Mutating an antibody Fv against the MATH domain of At3g58240

The target is the MATH domain of At3g58240, a MATH domain and coiled-coil domain-containing protein from Arabidopsis thaliana.

Target sequence: DNKFTWVIKNFCSVSPKPIYSDQFLIGGNKWHILAYSKKRDGHQFLCLDLELVDCEFLPSEWRKVVKVSFTVVNFFSKKLSRQIGLKHCFNKKERSKGGSLFHLSELTDKKSGFLVDGEVEIVAQI

The binder is an antibody Fv, which starts as: VH: QITLKESGPTLVKPTQTLTLTCTVSGFDSIYASDNWIRQPPGKALEWLGVIHFDDKTNYNAAFMSRLTITKDNSKNQVVLTMNNMDPVDTATYYCARTGSGFLELIFAYWGQGTLVTVSS VL: DIQMTQSPSSLSASVGDRVTITCKASQDIDNNVAWYQQKPGKAPKLLIYDADNLNTGVPDRFSGSGYGTDFTFTISSLQPEDIATYFCQQTEELPRTFGQGTKLEIK

The two are predicted to dock like this:
């Protein structure tokens, strides 16, 4: 009820242009996840953002304080899954929040366990 | 538990080459980078350079003509070489390693530091 | 290069006081700032990353905030063991650059 699972199929990589998950409803709010890459220190990083959908229908000066946990699932071992947590006050100026998780080389390394059979699994928990 | 330890302390004469070795024990991420930072007495920290997990390096432009950072994975060591030392290079030198996850760009682990004195 | 300008340079406060230190970046760095504590003769210790996230094991009396160019570090209730120099660092780009530091003393 407070969890959404996004399976990205036929994954090759991500680019600075985000790919979007399906929209989902948690806590009476509609969300989706953005996955994209960002170059930091000469290396490409996987980035994930949580974004509030349909926020133009909310009252002026709306604010929503949300704690979210993203997990990039490791298919070889749950202990190797990469989890990050953040807390953010969503508002008109900042409808999305997230960050750089780890090197894209780490995600796509065949030996790492994050990309298996062309699939990456991401779990958001709000 | 990651620990880092710089070699030294070191006394170097002007024009000589400084070599510092940072020995790393423990493990957090194979994608971590190793950085050298110095702190002159009473002054702000200065980032010198980095060696990344893939052996690529970046150096602060102010020092890049004099710096080389290498690593020896068989000994778990990161080595700073700095040529043509001058008394203004007197400082405490630190090695630092980035963490995992959100900390892959953040200096999560620091050595104790080593004093390098450059004088005649 | 991004310049980090920190104020004040020194600060004297009593146990229990709220302490505030600021950093200003010379360009927009989003939330890409870290804060460190450095006790005399010791290495820096990471307290806060990405402007407002506490590193593991850091007491919750420490906090940070800011976005863009203006960043604030706060100790909500000063403790005797908090005597140290505190400084910010931008994590946006290389070369990494640091604030000049704030020396915190207890009166």
């Amino acid at each position: 009820d407070n969890k959404f699972t996004w399976v990205i199929k036929n994954f090759c990589s991500v680019s600075p242009k985000p790919i979007y998950s399906d929209q989902f409803l948690i806590g009476g709010n509609k969300w989706h996840i953005l996955a994209y890459s960002k170059k930091r220190d000469g290396h490409q990083f996987l980035c994930l953002d949580l974004e509030l959908v349909d926020c133009e229908f909310l009252p002026s000066e709306w604010r929503k304080v949300v704690k979210v946990s993203f997990t990039v699932v490791n298919f070889f071992s749950k202990k190797l899954s990469r989890q990050i947590g953040l807390k953010h006050c969503f508002n008109k100026k900042e409808r999305s929040k997230g960050g750089s998780l780890f090197h894209l080389s780490e995600l796509t390394d065949k030996k790492s366990g994050f990309l298996v059979d062309g699939e990456v699994e991401i779990v958001a928990q709000i | 538990q990651i620990t880092l330890k710089e070699s030294g302390p070191t006394l170097v004469k002007p024009t000589q080459t400084l070599t510092l070795t940072c020995t790393v024990s423990g493990f957090d991420s194979i994608y971590a980078s190793d950085n050298w930072i110095r702190q002159p007495p009473g002054k702000a920290l200065e980032w010198l350079g980095v060696i990344h997990f893939d052996d690529k390096t970046n150096y602060n432009a102010a020092f890049m003509s004099r710096l080389t950072i290498t690593k020896d994975n068989s000994k778990n060591q990161v080595v700073l070489t700095m040529n043509n030392m001058d008394p203004v290079d007197t400082a405490t030198y630190y090695c630092a390693r980035t963490g995992s996850g959100f900390l892959e760009l953040i200096f999560a682990y620091w050595g104790q530091g080593t004093l390098v004195t450059v004088s005649s | 290069d991004i310049q980090m300008t920190q104020s004040p340079s020194s600060l004297s406060a009593s146990v229990g006081d709220r302490v505030t230190i600021t950093c200003k970046a010379s360009q927009d760095i989003d939330n890409n700032v870290a804060w460190y504590q450095q006790k005399p003769g010791k290495a820096p210790k990471l307290l806060i990353y990405d402007a407002d996230n506490l590193n593991t094991g850091v007491p919750d009396r420490f906090s940070g905030s800011g976005y863009g160019t203006d960043f604030t570090f706060t100790i909500s209730s000063l403790q005797p063991e908090d005597i140290a120099t505190y400084f910010c660092q931008q994590t946006e780009e290389l070369p990494r650059t640091f604030g000049q530091g704030t020396k915190l003393e207890i009166k």

The site lies mostly on the target's strands, which carry R40, H43, F45, R82, I84 and the stretch from K97 to H103. Target S105 and E106 sit in a helix, and D41 and D109 in loops. Binder residues are marked heavy or light and numbered sequentially along each chain.

All structures and outcomes here are computed, and none has experimental confirmation. Each candidate is made from the best design so far, called the template, and compared with it.

Is heavy K56R+S100I an upgrade over the starting template? No, it is predicted to be a sideways move. In CDR-H2, lysine only brushes target H43, while arginine hydrogen-bonds to the backbone of target G42. The new CDR-H3 isoleucine just reaches target R82, which loses its salt bridge to heavy E104. Gains and losses may cancel, and the template stays.

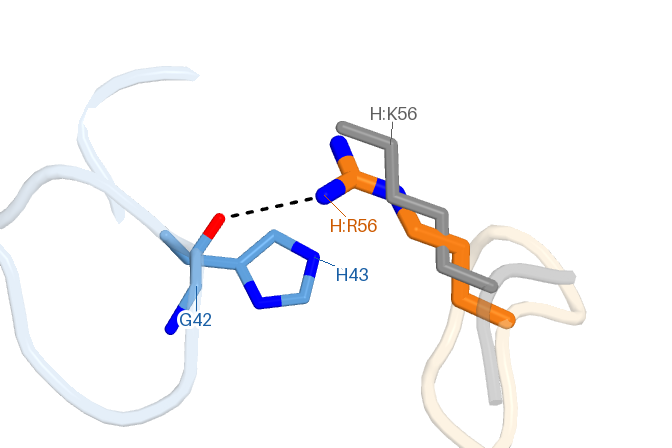
Heavy K56R beside target G42 and H43, with the old side chain gray, the new one orange and target residues blue. Here and below, any dashes link polar atoms that lie close in one sampled model; the discussion ignores those that don't recur across predictions.

Would heavy K56R alone count as affinity maturation? No, predicted affinity stays flat. Arginine again reaches the backbone of target G42, while heavy Y31 stops packing against target H103. An added hydrogen bond need not improve the interface as a whole, and the mutation is set aside.

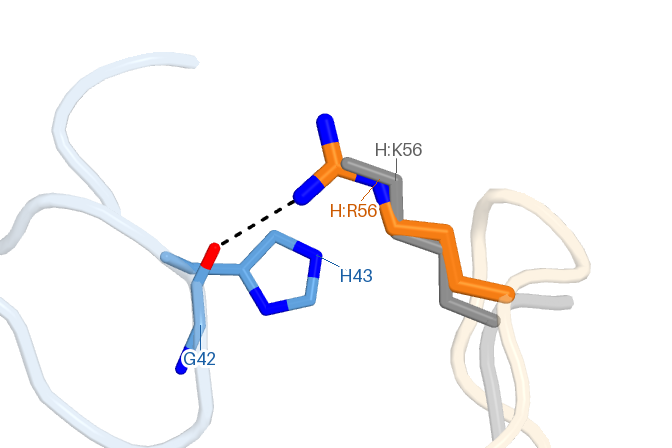
Heavy K56R with target G42 and H43.

Which binds more tightly, the heavy Y31R + light E93Y candidate or the template? The template does, by prediction. In CDR-H1, arginine turns tyrosine's hydrogen bond to target D109 into a salt bridge and still lies against target H103 and E106. In CDR-L3, light Y93 loses glutamate's faint contact with target D41. Packing lost elsewhere on target H43 and D41 may matter, but neither mutation can be singled out.

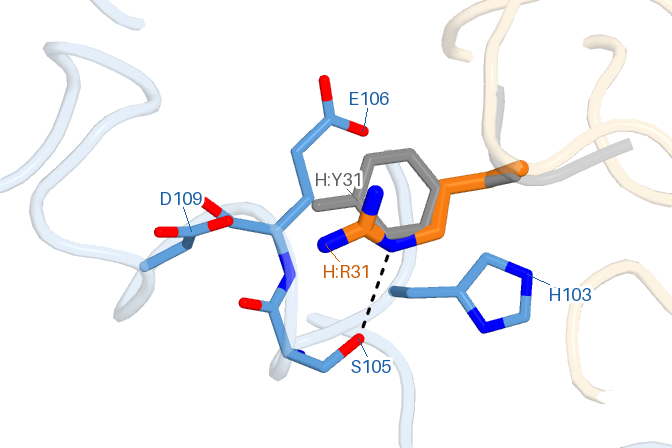
Heavy Y31R with target H103, S105, E106 and D109.

Is heavy F53Q + light E92Q a better binder, a worse one or equivalent? It is predicted to be far worse, and cannot be placed reliably on the target. In the template, heavy F53 in CDR-H2 rests against target H43 and H103, whereas light E92 in CDR-L3 only grazes target R40. Losing the aromatic ring therefore seems the likelier cause.

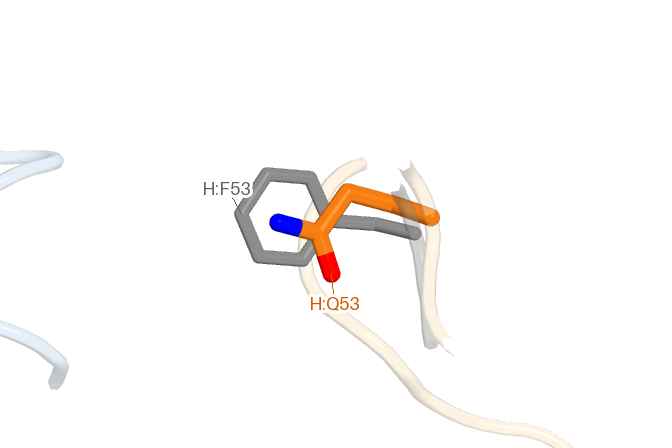
Heavy F53Q, with the old binder laid onto the new pose.

What happens to binding with heavy K56R+E104V? It is predicted to improve, and both mutations enter the template. Heavy E104 in CDR-H3 has a salt bridge to target R82 but sits near the like charge of target E106. Valine removes that charge and packs against target F45 and H103, while heavy F102 gains contact with target V72 and R82. Heavy R56 hydrogen-bonds to target H43 and the D41 backbone. Since K56R alone is neutral, valine probably makes the difference, perhaps because this aromatic patch prefers a nonpolar neighbor.

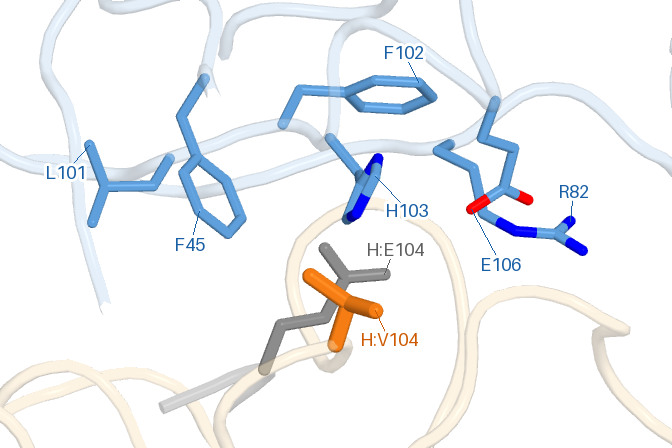
Heavy E104V with target F45, R82, L101, F102, H103 and E106.

Is heavy F53I+F102Y an upgrade over the template? No, it is a predicted downgrade. Isoleucine loses the ring's hold on target H43 and H103, and heavy H52, D54 and R56 also lose contacts with that H43. In CDR-H3, tyrosine keeps most of phenylalanine's packing, though not that on target V72. The contacts point mainly to a loosened CDR-H2.

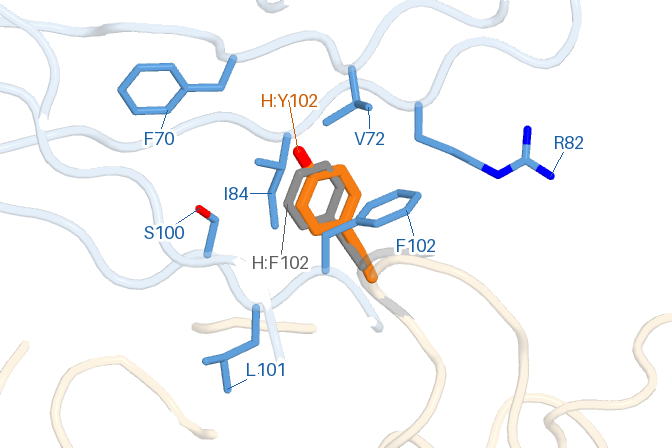
Heavy F102Y with target F70, V72, R82, I84 and S100 to F102.

Would light E92Y mature affinity? Yes, computed affinity rises, and the mutation joins the template. Glutamate, which by now has a salt bridge and a backbone hydrogen bond to target R40, gives way to a tyrosine packed against that arginine. An aromatic ring can lie favorably against a positive group, and that may be worth more here than a salt bridge competing with water.

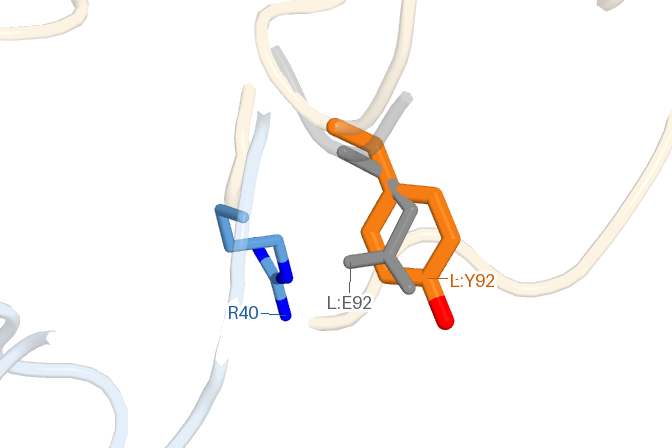
Light E92Y with target R40.

Between the template and heavy R56S + light N31D, which binds more tightly? Probably the template, though the prediction is uncertain. Serine gives up arginine's hydrogen bonds to target H43 and the G42 backbone. In CDR-L1, aspartate trades packing on target G99 for a salt bridge with target K97, which apparently brings no net benefit.

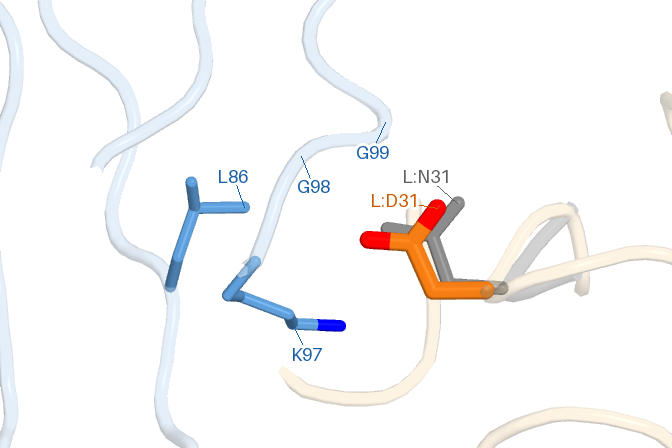
Light N31D with target L86, K97, G98 and G99.

Is heavy S29Y+S100I+F107P better, worse or equivalent? It is far worse in the prediction, with no dependable bound arrangement. In the template, heavy S29 in CDR-H1 skims target E106, heavy S100 skims target R82 and E106, and heavy F107 makes no lasting target contact. Proline at the base of CDR-H3 may distort the loop, but the contacts cannot establish that.

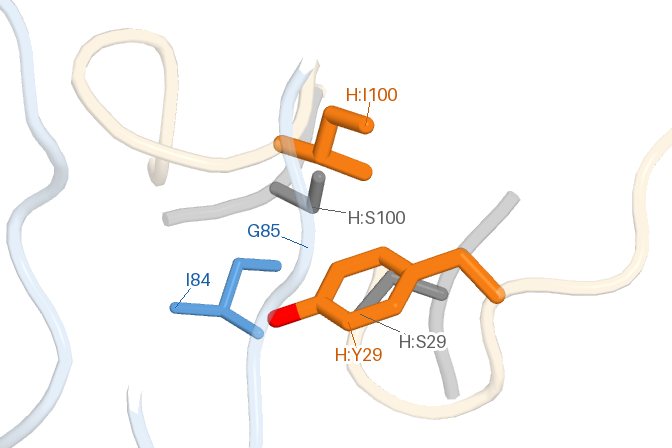
Heavy S100I and S29Y with target I84 and G85, the old binder laid onto the new pose.

What happens to binding when the Fv carries heavy L105S? It is expected to deteriorate. This CDR-H3 leucine packs against target R40, D41 and F45, while serine hardly reaches D41 and F45. New hydrogen bonds from the light chain do not compensate. As the only mutation, it suggests that this spot needs nonpolar bulk.

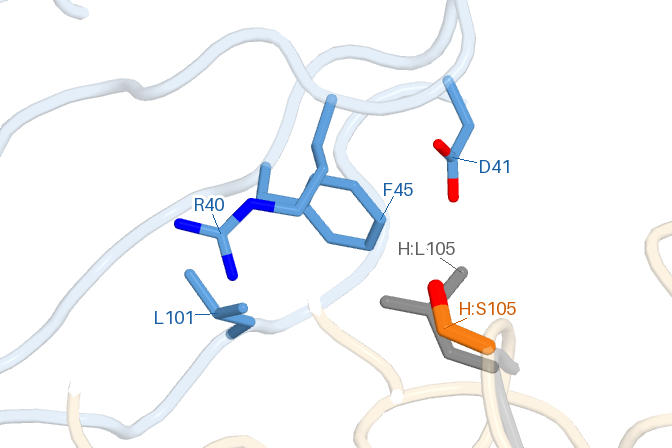
Heavy L105S with target R40, D41, F45 and L101.

Is heavy H52F + light Y92F an upgrade? No, it is modelled as a sideways move, and the template stays. In CDR-H2, phenylalanine keeps histidine's packing on target H43 and extends to target D41. Light F92 meets target R40 as tyrosine does, suggesting that the ring matters more there than the hydroxyl.

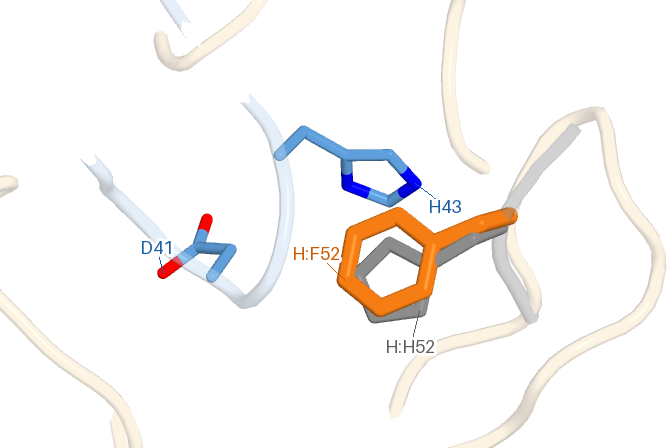
Heavy H52F with target D41 and H43.

Would heavy S100P be an affinity-maturing change? No, predicted affinity is level, so it is not kept. Proline packs against target R82, which serine only brushes. The loop seems to tolerate a rigid residue here without profiting from the closer contact.

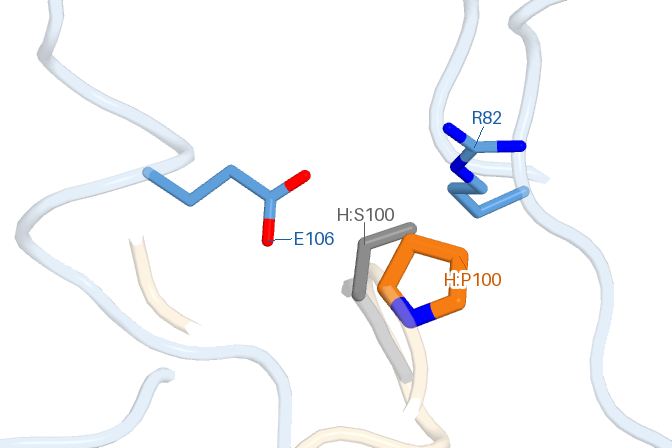
Heavy S100P with target R82 and E106.

Which holds the target more tightly, heavy R56S+V104L or the template? The template, by a large predicted margin. Serine again drops the hydrogen bonds to target G42 and H43. Leucine keeps valine's contacts with target F45 and H103 and adds target F102, but heavy G101 loses its backbone hydrogen bond to target E106. The earlier R56S candidate suffers less clearly, so the larger leucine may be pushing CDR-H3 out of place.

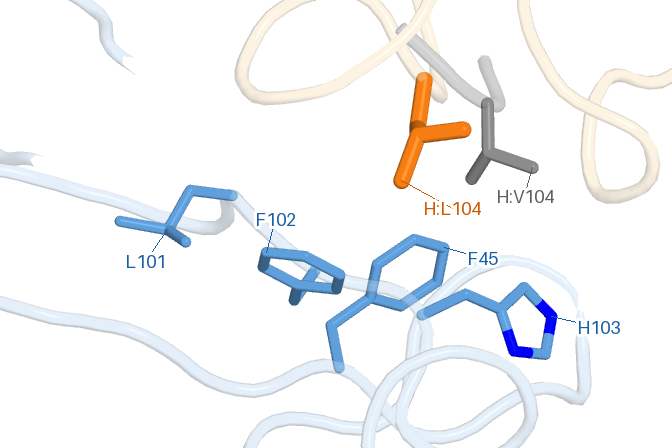
Heavy V104L with target F45, L101, F102 and H103.

Does heavy S29Y+H52F+S100I make a better, worse or equivalent binder? A slightly better one by prediction, and it becomes the template. Tyrosine hydrogen-bonds to target R82 and E106, where serine has only a faint contact with E106. Phenylalanine adds packing on target D41, and isoleucine settles against target R82. The pose shifts too, so the credit cannot be divided. With S29Y and S100I tolerated here, heavy F107P looks the likelier cause of the earlier collapse.

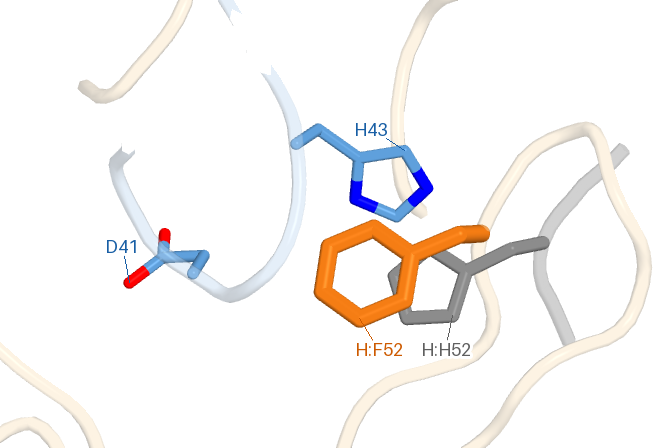
Heavy H52F with target D41 and H43.

What does heavy Y31T+V104M do to binding? Predicted binding deteriorates sharply. Threonine hydrogen-bonds to target H103 and E106 but lacks tyrosine's reach to target S105 and D109. Methionine keeps target F45 and L101, exchanging valine's contact with target S100 for target F102 and H103. Either mutation could be responsible, though the result fits a size limit at heavy 104.

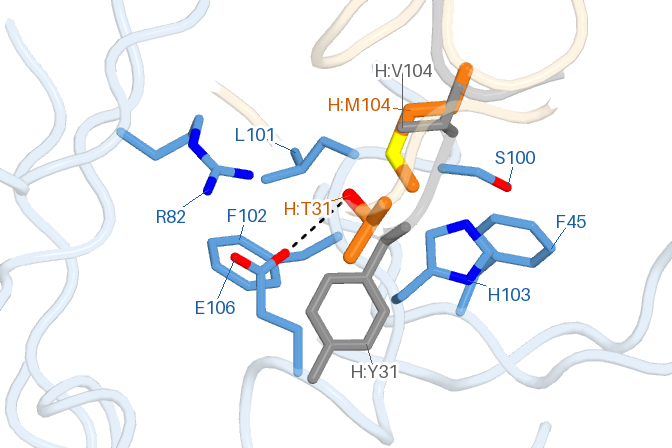
Heavy Y31T and V104M with target F45, R82, S100 to H103 and E106.

Is heavy G101K+L105Y + light E93H an upgrade? No, it is a large predicted downgrade. Tyrosine hydrogen-bonds to target R40 but loses leucine's packing on target F45. Lysine in CDR-H3 only grazes target I84, and histidine, like glutamate before it, hardly meets target D41. Losing the F45 contact or glycine's backbone freedom could explain the drop.

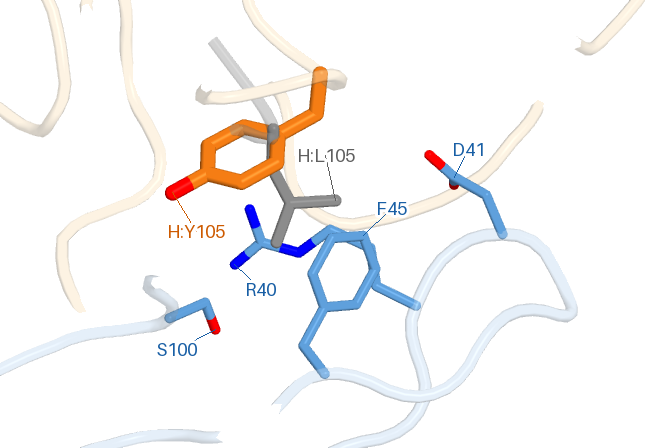
Heavy L105Y with target R40, D41, F45 and S100.

Would heavy Y29S+R56K, which restores both starting residues, mature affinity? Yes, predicted affinity rises slightly, and this becomes the template. Serine keeps a hydrogen bond to target E106 while giving up tyrosine's bond to target R82. Lysine lets go of target G42 and H43. These lost contacts do not explain the gain, but neither larger residue appears necessary.

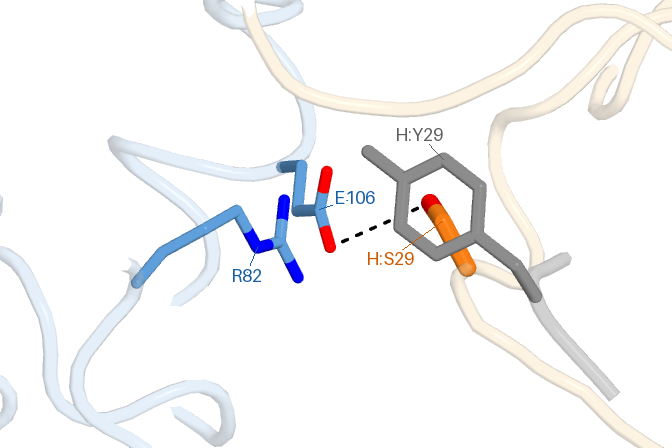
Heavy Y29S with target R82 and E106.

Which binds more tightly, heavy F53T + light N53V or the template? The template is predicted to bind far more tightly. Threonine loses phenylalanine's packing on target H43, H103 and S105, and the pose shifts. In CDR-L2, valine packs against target I84, replacing asparagine's glancing contacts with target L86, K87 and K97. As in the other heavy F53 candidates, the missing ring is the main suspect.

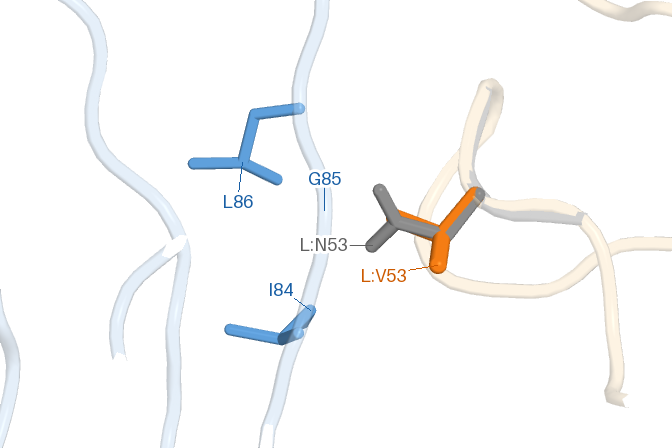
Light N53V with target I84, G85 and L86, the old binder laid onto the new pose.

The best design overall carries heavy H52F+S100I+E104V + light E92Y. It is predicted to bind far better than the start, and its interface is modelled with confidence.

Final sequence: VH: QITLKESGPTLVKPTQTLTLTCTVSGFDSIYASDNWIRQPPGKALEWLGVIFFDDKTNYNAAFMSRLTITKDNSKNQVVLTMNNMDPVDTATYYCARTGIGFLVLIFAYWGQGTLVTVSS VL: DIQMTQSPSSLSASVGDRVTITCKASQDIDNNVAWYQQKPGKAPKLLIYDADNLNTGVPDRFSGSGYGTDFTFTISSLQPEDIATYFCQQTYELPRTFGQGTKLEIK

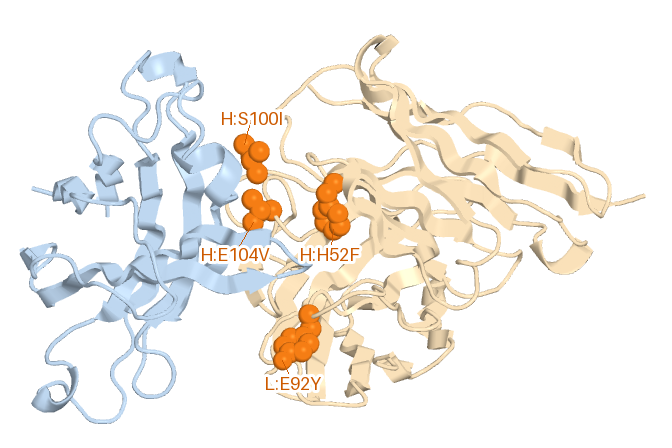
The final complex, with the target pale blue, the binder pale orange and side chains that differ from the start as orange spheres.

What does this target want from a binder? The predictions favor a nonpolar CDR-H3 against its strands. That means a compact valine at heavy 104 against target F45, a leucine at heavy 105 against target R40 and F45, and the retained heavy F102 among target F70, I84, L86 and L101.

Around that center they favor aromatic rings: heavy F53 against target H43 and H103, heavy Y31 reaching along the helix to target D109, and tyrosine or phenylalanine at light 92. That ring meets target R40 when introduced, although it is not among the final design's main contacts. Light L94 and R96 hold target D41 but are untested, and heavy F52 and I100 offer at most modest help.

The predictions argue against glutamate at heavy 104 and serine at heavy 105. Less certainly, because these changes come combined with others, they disfavor removing the rings at heavy 31 and 53, enlarging heavy 101, 104 or 105, and putting proline at heavy 107. Extra hydrogen bonds and salt bridges seldom seem to repay the loss of well-fitted packing.